Q: Which surface of the target, a DUF1810 domain-containing protein, does this 74-residue minibinder cover?

Target: MAYSNNDLMRFLDAQNKLYLTAFSEIKKGKKETHWMWFIFPQIKGLGSSDNANYYAIANLEEANEFLAHPILGKHLIEISELLLTFKRKSAESIFGDLDARKLRSSMTLFSLVENADPIFQEILDAFFSGETDSLTLSIINSTINKQIEETLS

Starting binder: GDEEFLEILAEARRENPTTLAEVDAAYRRSREYLRRARRLNRETGNVTYVSVAVLAALLRMVRRYGRRRERLRA

A: Mainly a helical stretch from I140 to L152, where greasy side chains sit among polar ones. The binder's second and third helices lie against it, with arginines reaching target E61, E114 and E149. All structures and binding outcomes here are computed predictions, not assay results.

Q: Is the mutant V52P with R60Y deleterious to binding?

A: No, it is predicted to be neutral, and the starting design remains the current lead. In helix 3, position 52 trades target I140 and N141 for L112, while tyrosine gives up the salt bridge to target E114.

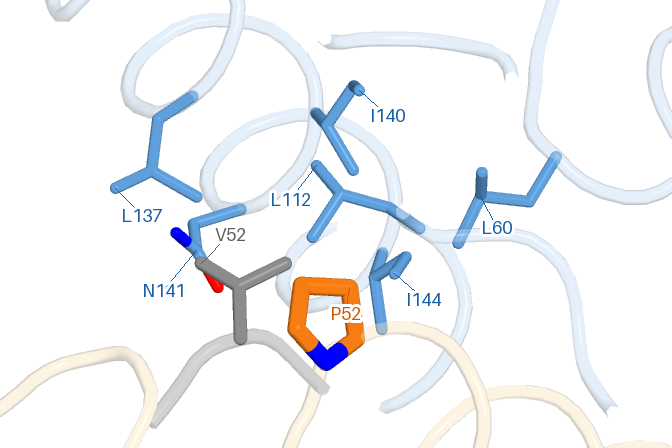
V52P near target L112, I140 and N141, with the old side chain gray, the new one orange and target residues blue. Throughout, dashed lines are the polar contacts of just the one model drawn; a bond that most other predictions lack is treated as absent in the text.

Q: Is the interaction likely to be reinforced by Y49F with V62N?

A: Yes, reinforcement is predicted, and this becomes the current lead. The contacts don't explain why: neither ring at 49 steadily touches the target, and farther along helix 3, binder positions 59 and 62 both lose packing against target T151.

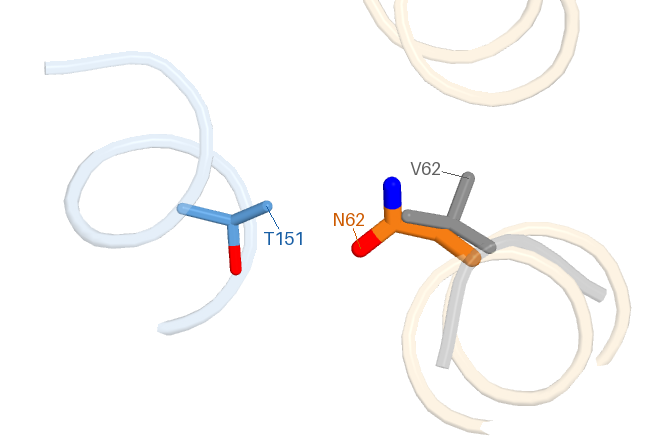
V62N beside target T151.

Q: If we make R39K and A56Q, do we lose affinity?

A: Yes, predicted affinity falls. Position 39 in helix 2 makes no lasting contact either way. In helix 3, glutamine presses against target L60 and I144, which alanine only grazed; its polar amide may suit that greasy spot poorly.

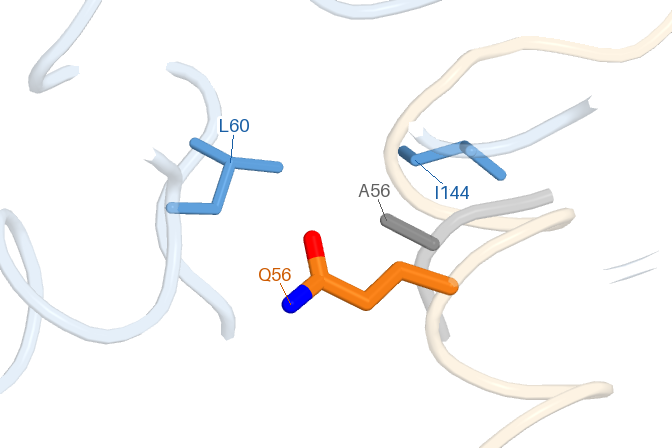
A56Q with target L60 and I144.

Q: Will the target be bound less tightly after V47L and R63S?

A: No, far more tightly in the prediction, making this the current lead. In the binder's loop, valine only brushed target N141, whereas the longer leucine rests on L137, S138 and N141. Binder F49 also settles onto target S111, L112 and T132. Serine in helix 3 surrenders the salt bridge to target E61. The added packing plausibly drives the gain, though the replacements come together.

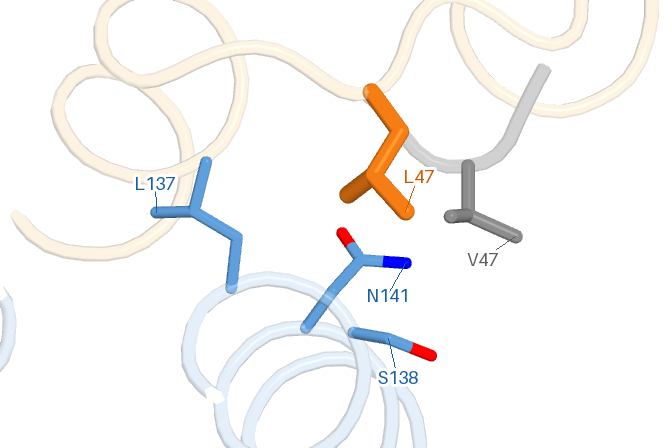
V47L with target L137, S138 and N141, the old binder overlaid on the new pose.

Q: E11A with L47V would impair recognition of the target. True?

A: True, predicted recognition is greatly impaired. Position 11 in helix 1 has no steady contact before or after. Valine lets go of target L137 and S138, and binder F49 loses its packing too, suggesting that these two binder positions work together.

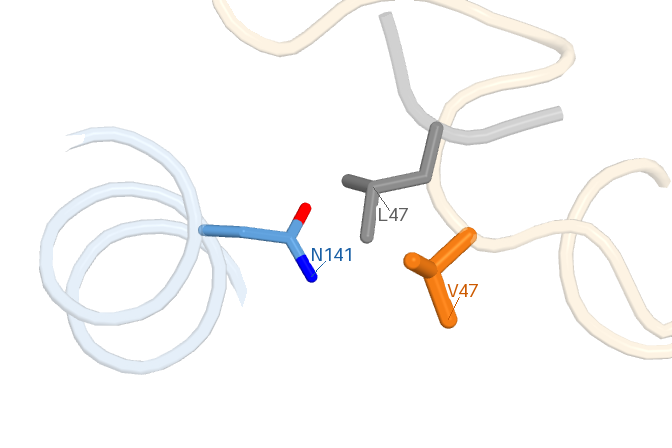
L47V near target N141, the old binder overlaid on the new pose.

Q: Good or bad for binding: S51A with S63R?

A: Very bad, by prediction. Neither helix 3 serine has a steady target partner, and the mutant cannot be placed reliably, so contacts offer no explanation.

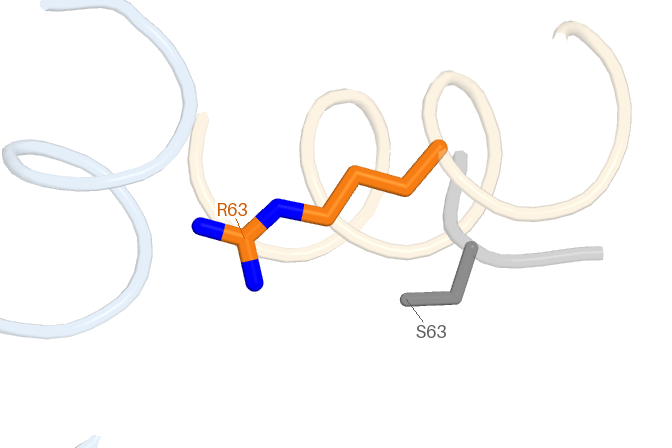
S63R, with the mutant overlaid on the earlier pose and no target residue close enough to draw.

Q: Is R14A with L47V deleterious to binding?

A: Yes, it is predicted to be strongly deleterious. Position 14 in helix 1 stays unengaged. Valine again merely skims target N141, and binder F49 loses target T132, so the shortened loop side chain is the likelier cause.

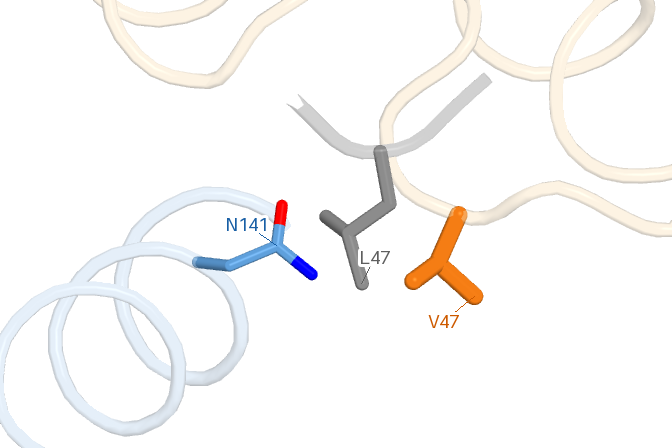
L47V beside target N141, the old binder superimposed on the new pose.

Q: Are L47V and R68M likely to reinforce the interaction?

A: No, they are expected to undermine it severely. Position 68 in helix 3 has no steady partner either way. Packing by binder positions 47 and 49 falls away, and new contacts from binder R38 and L59 to target I148 apparently cannot compensate.

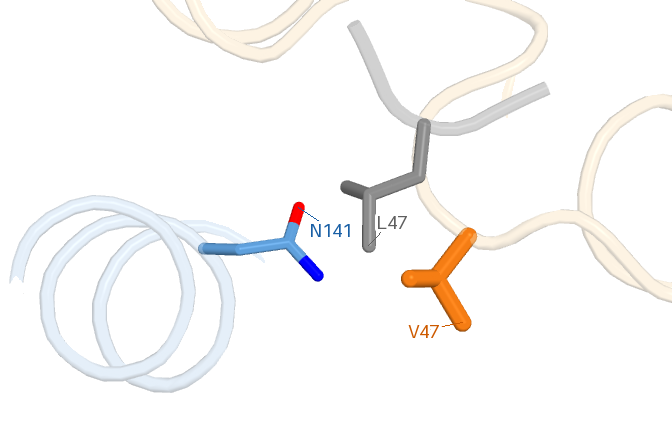
L47V and target N141, with the old binder fitted to the new pose.

Q: If we make R38H and F49E, do we lose affinity?

A: Yes, computed affinity falls. Histidine in helix 2 exchanges the salt bridge to target E149 for hydrogen bonds to N145 and E149. Glutamate hydrogen-bonds to target S111 and still touches L112 and T132, but a negative charge may be unwelcome there. More hydrogen bonds need not mean a better interface.

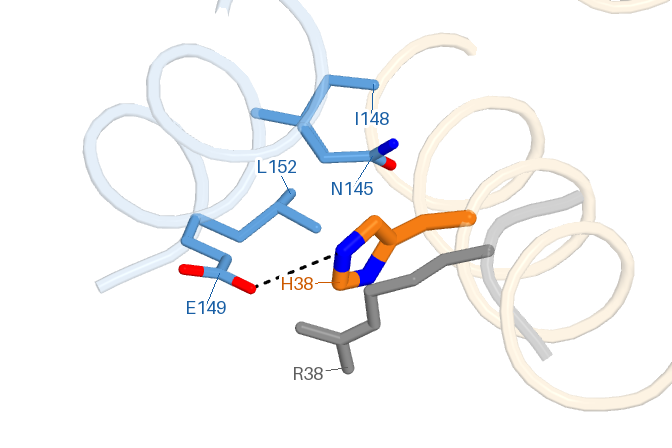
R38H among target N145, I148, E149 and L152.

Q: Will the target be bound less tightly after F49K and A56I?

A: No, about equally tightly as modelled, so the current lead stands. Lysine keeps the ring's packing partners, presumably through its long carbon chain, and hydrogen-bonds to target S111 and Q121. Isoleucine reaches target L60, L112 and I144 more fully than alanine, while binder V52 loses target I140.

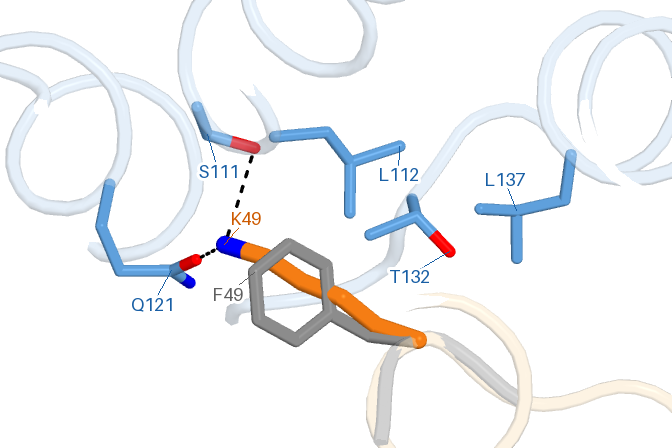
F49K among target S111, L112, Q121 and T132.

Q: R60M with N62D would impair recognition. True?

A: True, impairment is predicted. Methionine cannot keep the salt bridge to target E114, while aspartate, like asparagine, hardly meets target T151. Binder R31 also loses its hydrogen bond to the target L152 backbone, and binder L47 loses target L137, so several losses may contribute.

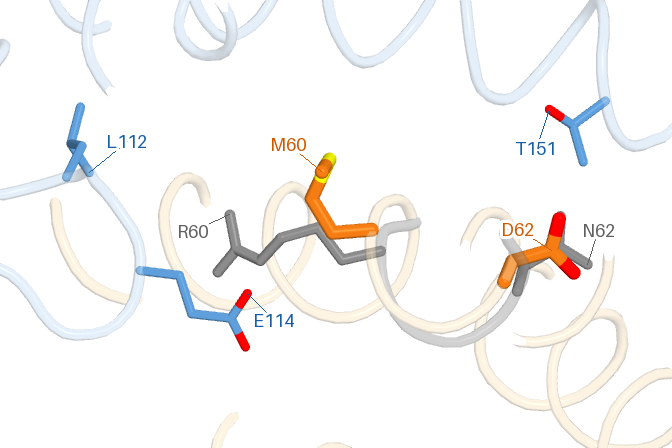
R60M and N62D with target L112, E114 and T151.

Q: Good or bad for binding: R38A with R42K?

A: Neither, by prediction, and the current lead stays. Alanine drops the salt bridge to target E149, and position 42, also in helix 2, remains unengaged. Either that bridge is dispensable or a new hydrogen bond from binder N41 to target N145 may offset it.

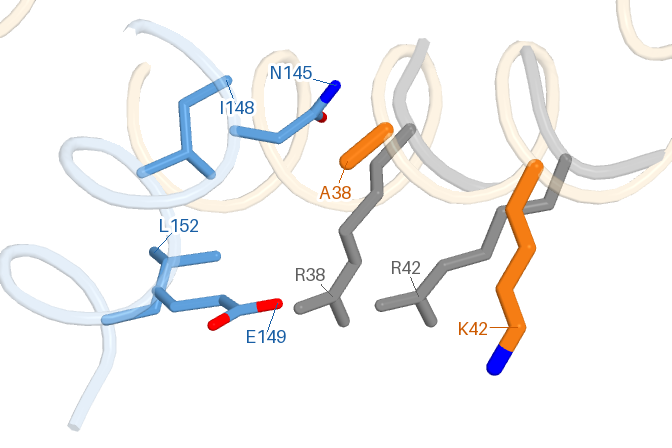
R38A and R42K near target N145, I148 and E149.

Q: Is F49I with L55I deleterious to binding?

A: Yes, severely so in the prediction. Position 49 loses target S111, and position 55 in helix 3 shifts from target I148 to I144. Binder R64 also loses its salt bridge to target E114. Both replacements remain hydrophobic, which suggests that shape matters.

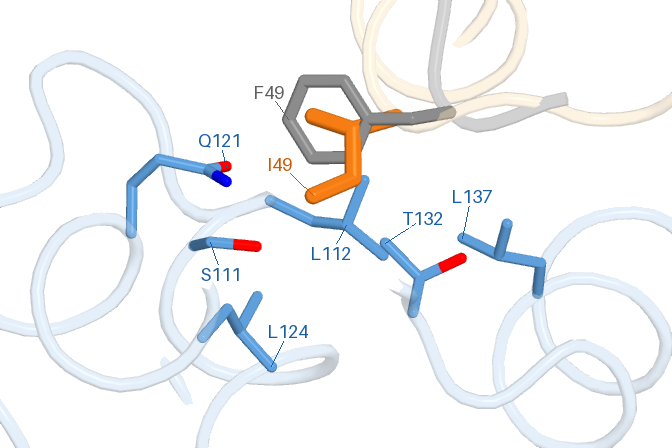
F49I near target S111, L112 and T132.

Q: Is the interaction likely to be reinforced by F49Y with R60K?

A: No, it is predicted to be greatly undermined. Lysine retains the bridge to target E114, but tyrosine makes no steady contact, and binder L47 loses its packing. The added hydroxyl may prevent the ring from seating.

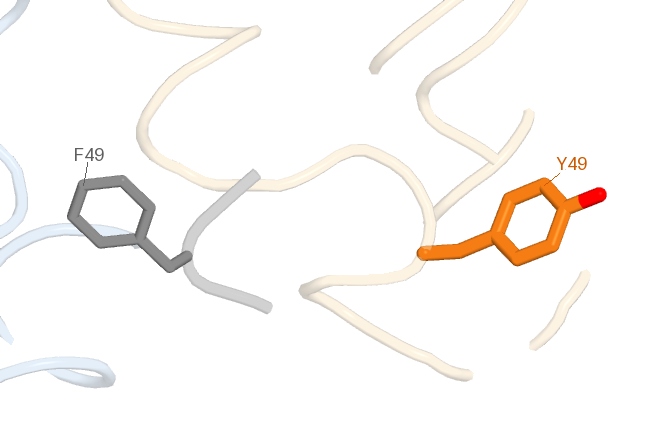
F49Y, the old binder overlaid on the new pose, with no target residue close enough to draw.

Q: If we make R31I and L55R, do we lose affinity?

A: Yes, modelled affinity falls sharply. Isoleucine in helix 2 still touches target L152 but cannot supply arginine's hydrogen bonds to the T151 and L152 backbone. The new R55 hydrogen-bonds to target N141 and N145, possibly displacing binder L47, whose packing disappears.

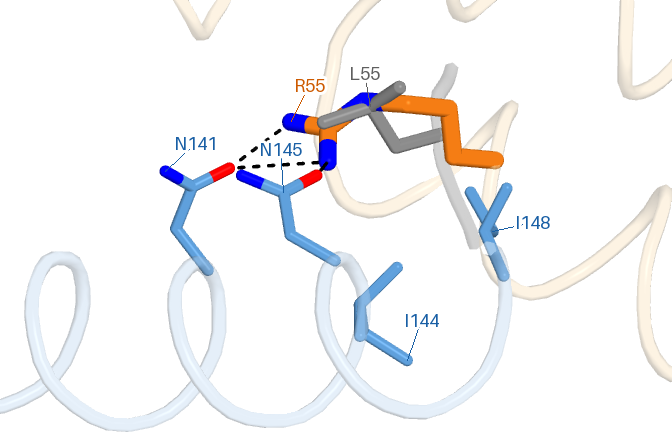
L55R among target N141, I144, N145 and I148.

Q: Will the target be bound less tightly after L47V and A56Q?

A: Yes, far less tightly, as computed. Valine contacts target N141, including through a backbone hydrogen bond, yet misses L137 and S138, and binder F49 disengages. Glutamine's packing against target L60 and I144 brings no rescue.

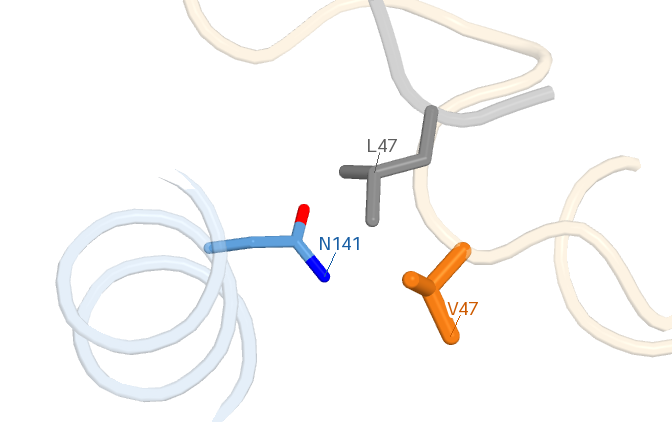
L47V by target N141, the old binder superimposed on the new pose.

Q: L47V with F49Y would impair recognition. True?

A: True, predicted recognition suffers greatly. Restoring both starting residues leaves only a glancing touch on target N141, where leucine and phenylalanine covered two patches.

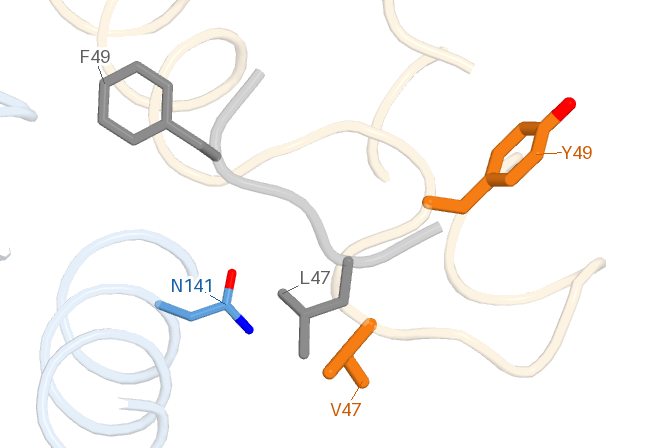
L47V and F49Y with target N141, the old binder overlaid on the new pose.

Q: Good or bad for binding: L59S with R60K?

A: Very bad, by prediction. In the current lead, L59 lies against target Q147 and R60 pairs with target E114. The mutant's placement is too uncertain to describe, though losing leucine's bulk may matter.

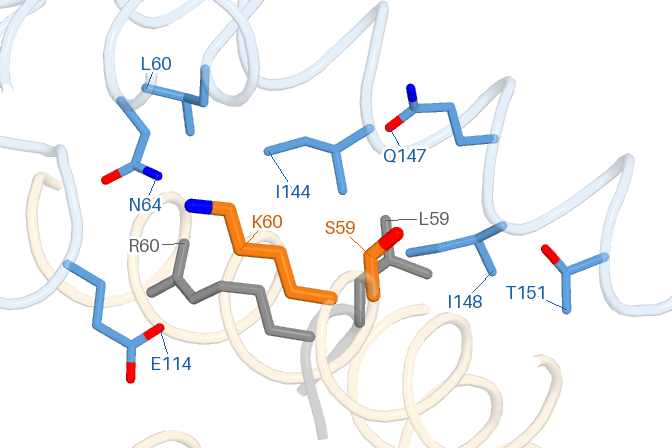
L59S and R60K near target E114, Q147 and I148.

Q: Is L34E with L59Q deleterious to binding?

A: Yes, it is predicted to be highly deleterious, and no trustworthy arrangement emerges. Binder L34 in helix 2 had covered target I148 and L152, and binder L59 target Q147. Making both polar plausibly disrupts hydrophobic packing, but their effects cannot be separated.

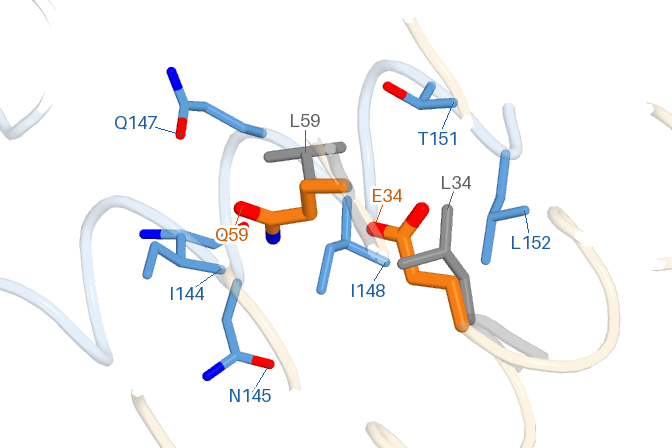
L34E and L59Q near target Q147, I148 and L152, the mutant overlaid on the earlier pose.

Q: Which design is best overall?

A: The one carrying V47L, Y49F, V62N and R63S. It is predicted to bind far better than the start, with a confidently modelled interface.

Its sequence: GDEEFLEILAEARRENPTTLAEVDAAYRRSREYLRRARRLNRETGNLTFVSVAVLAALLRMNSRYGRRRERLRA

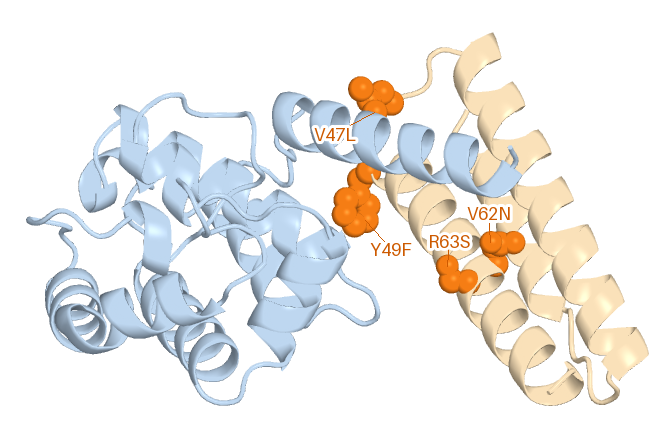
The final complex, target pale blue and binder pale orange, with side chains that differ from the start as orange spheres.

Q: What does this target want from a binder?

A: The predictions favor leucine at binder position 47, long enough to reach target L137, S138 and N141, and phenylalanine at 49 against target S111, L112 and T132. Lysine at 49 is tolerated alongside A56I. Binder L34, V52, L55 and L59 supply hydrophobic packing along the target helix. Around them, binder R31 hydrogen-bonds to the target backbone, and binder R60 and R64 pair with target E114; the salt bridge from binder R38 appears more expendable.

The predictions argue most consistently against valine at binder position 47. They also disfavor tyrosine, isoleucine or glutamate at 49, polar or charged replacements for leucines 34, 55 and 59, glutamine at 56, and possibly arginine at 63. Because replacements come in pairs, each single-position preference remains an inference.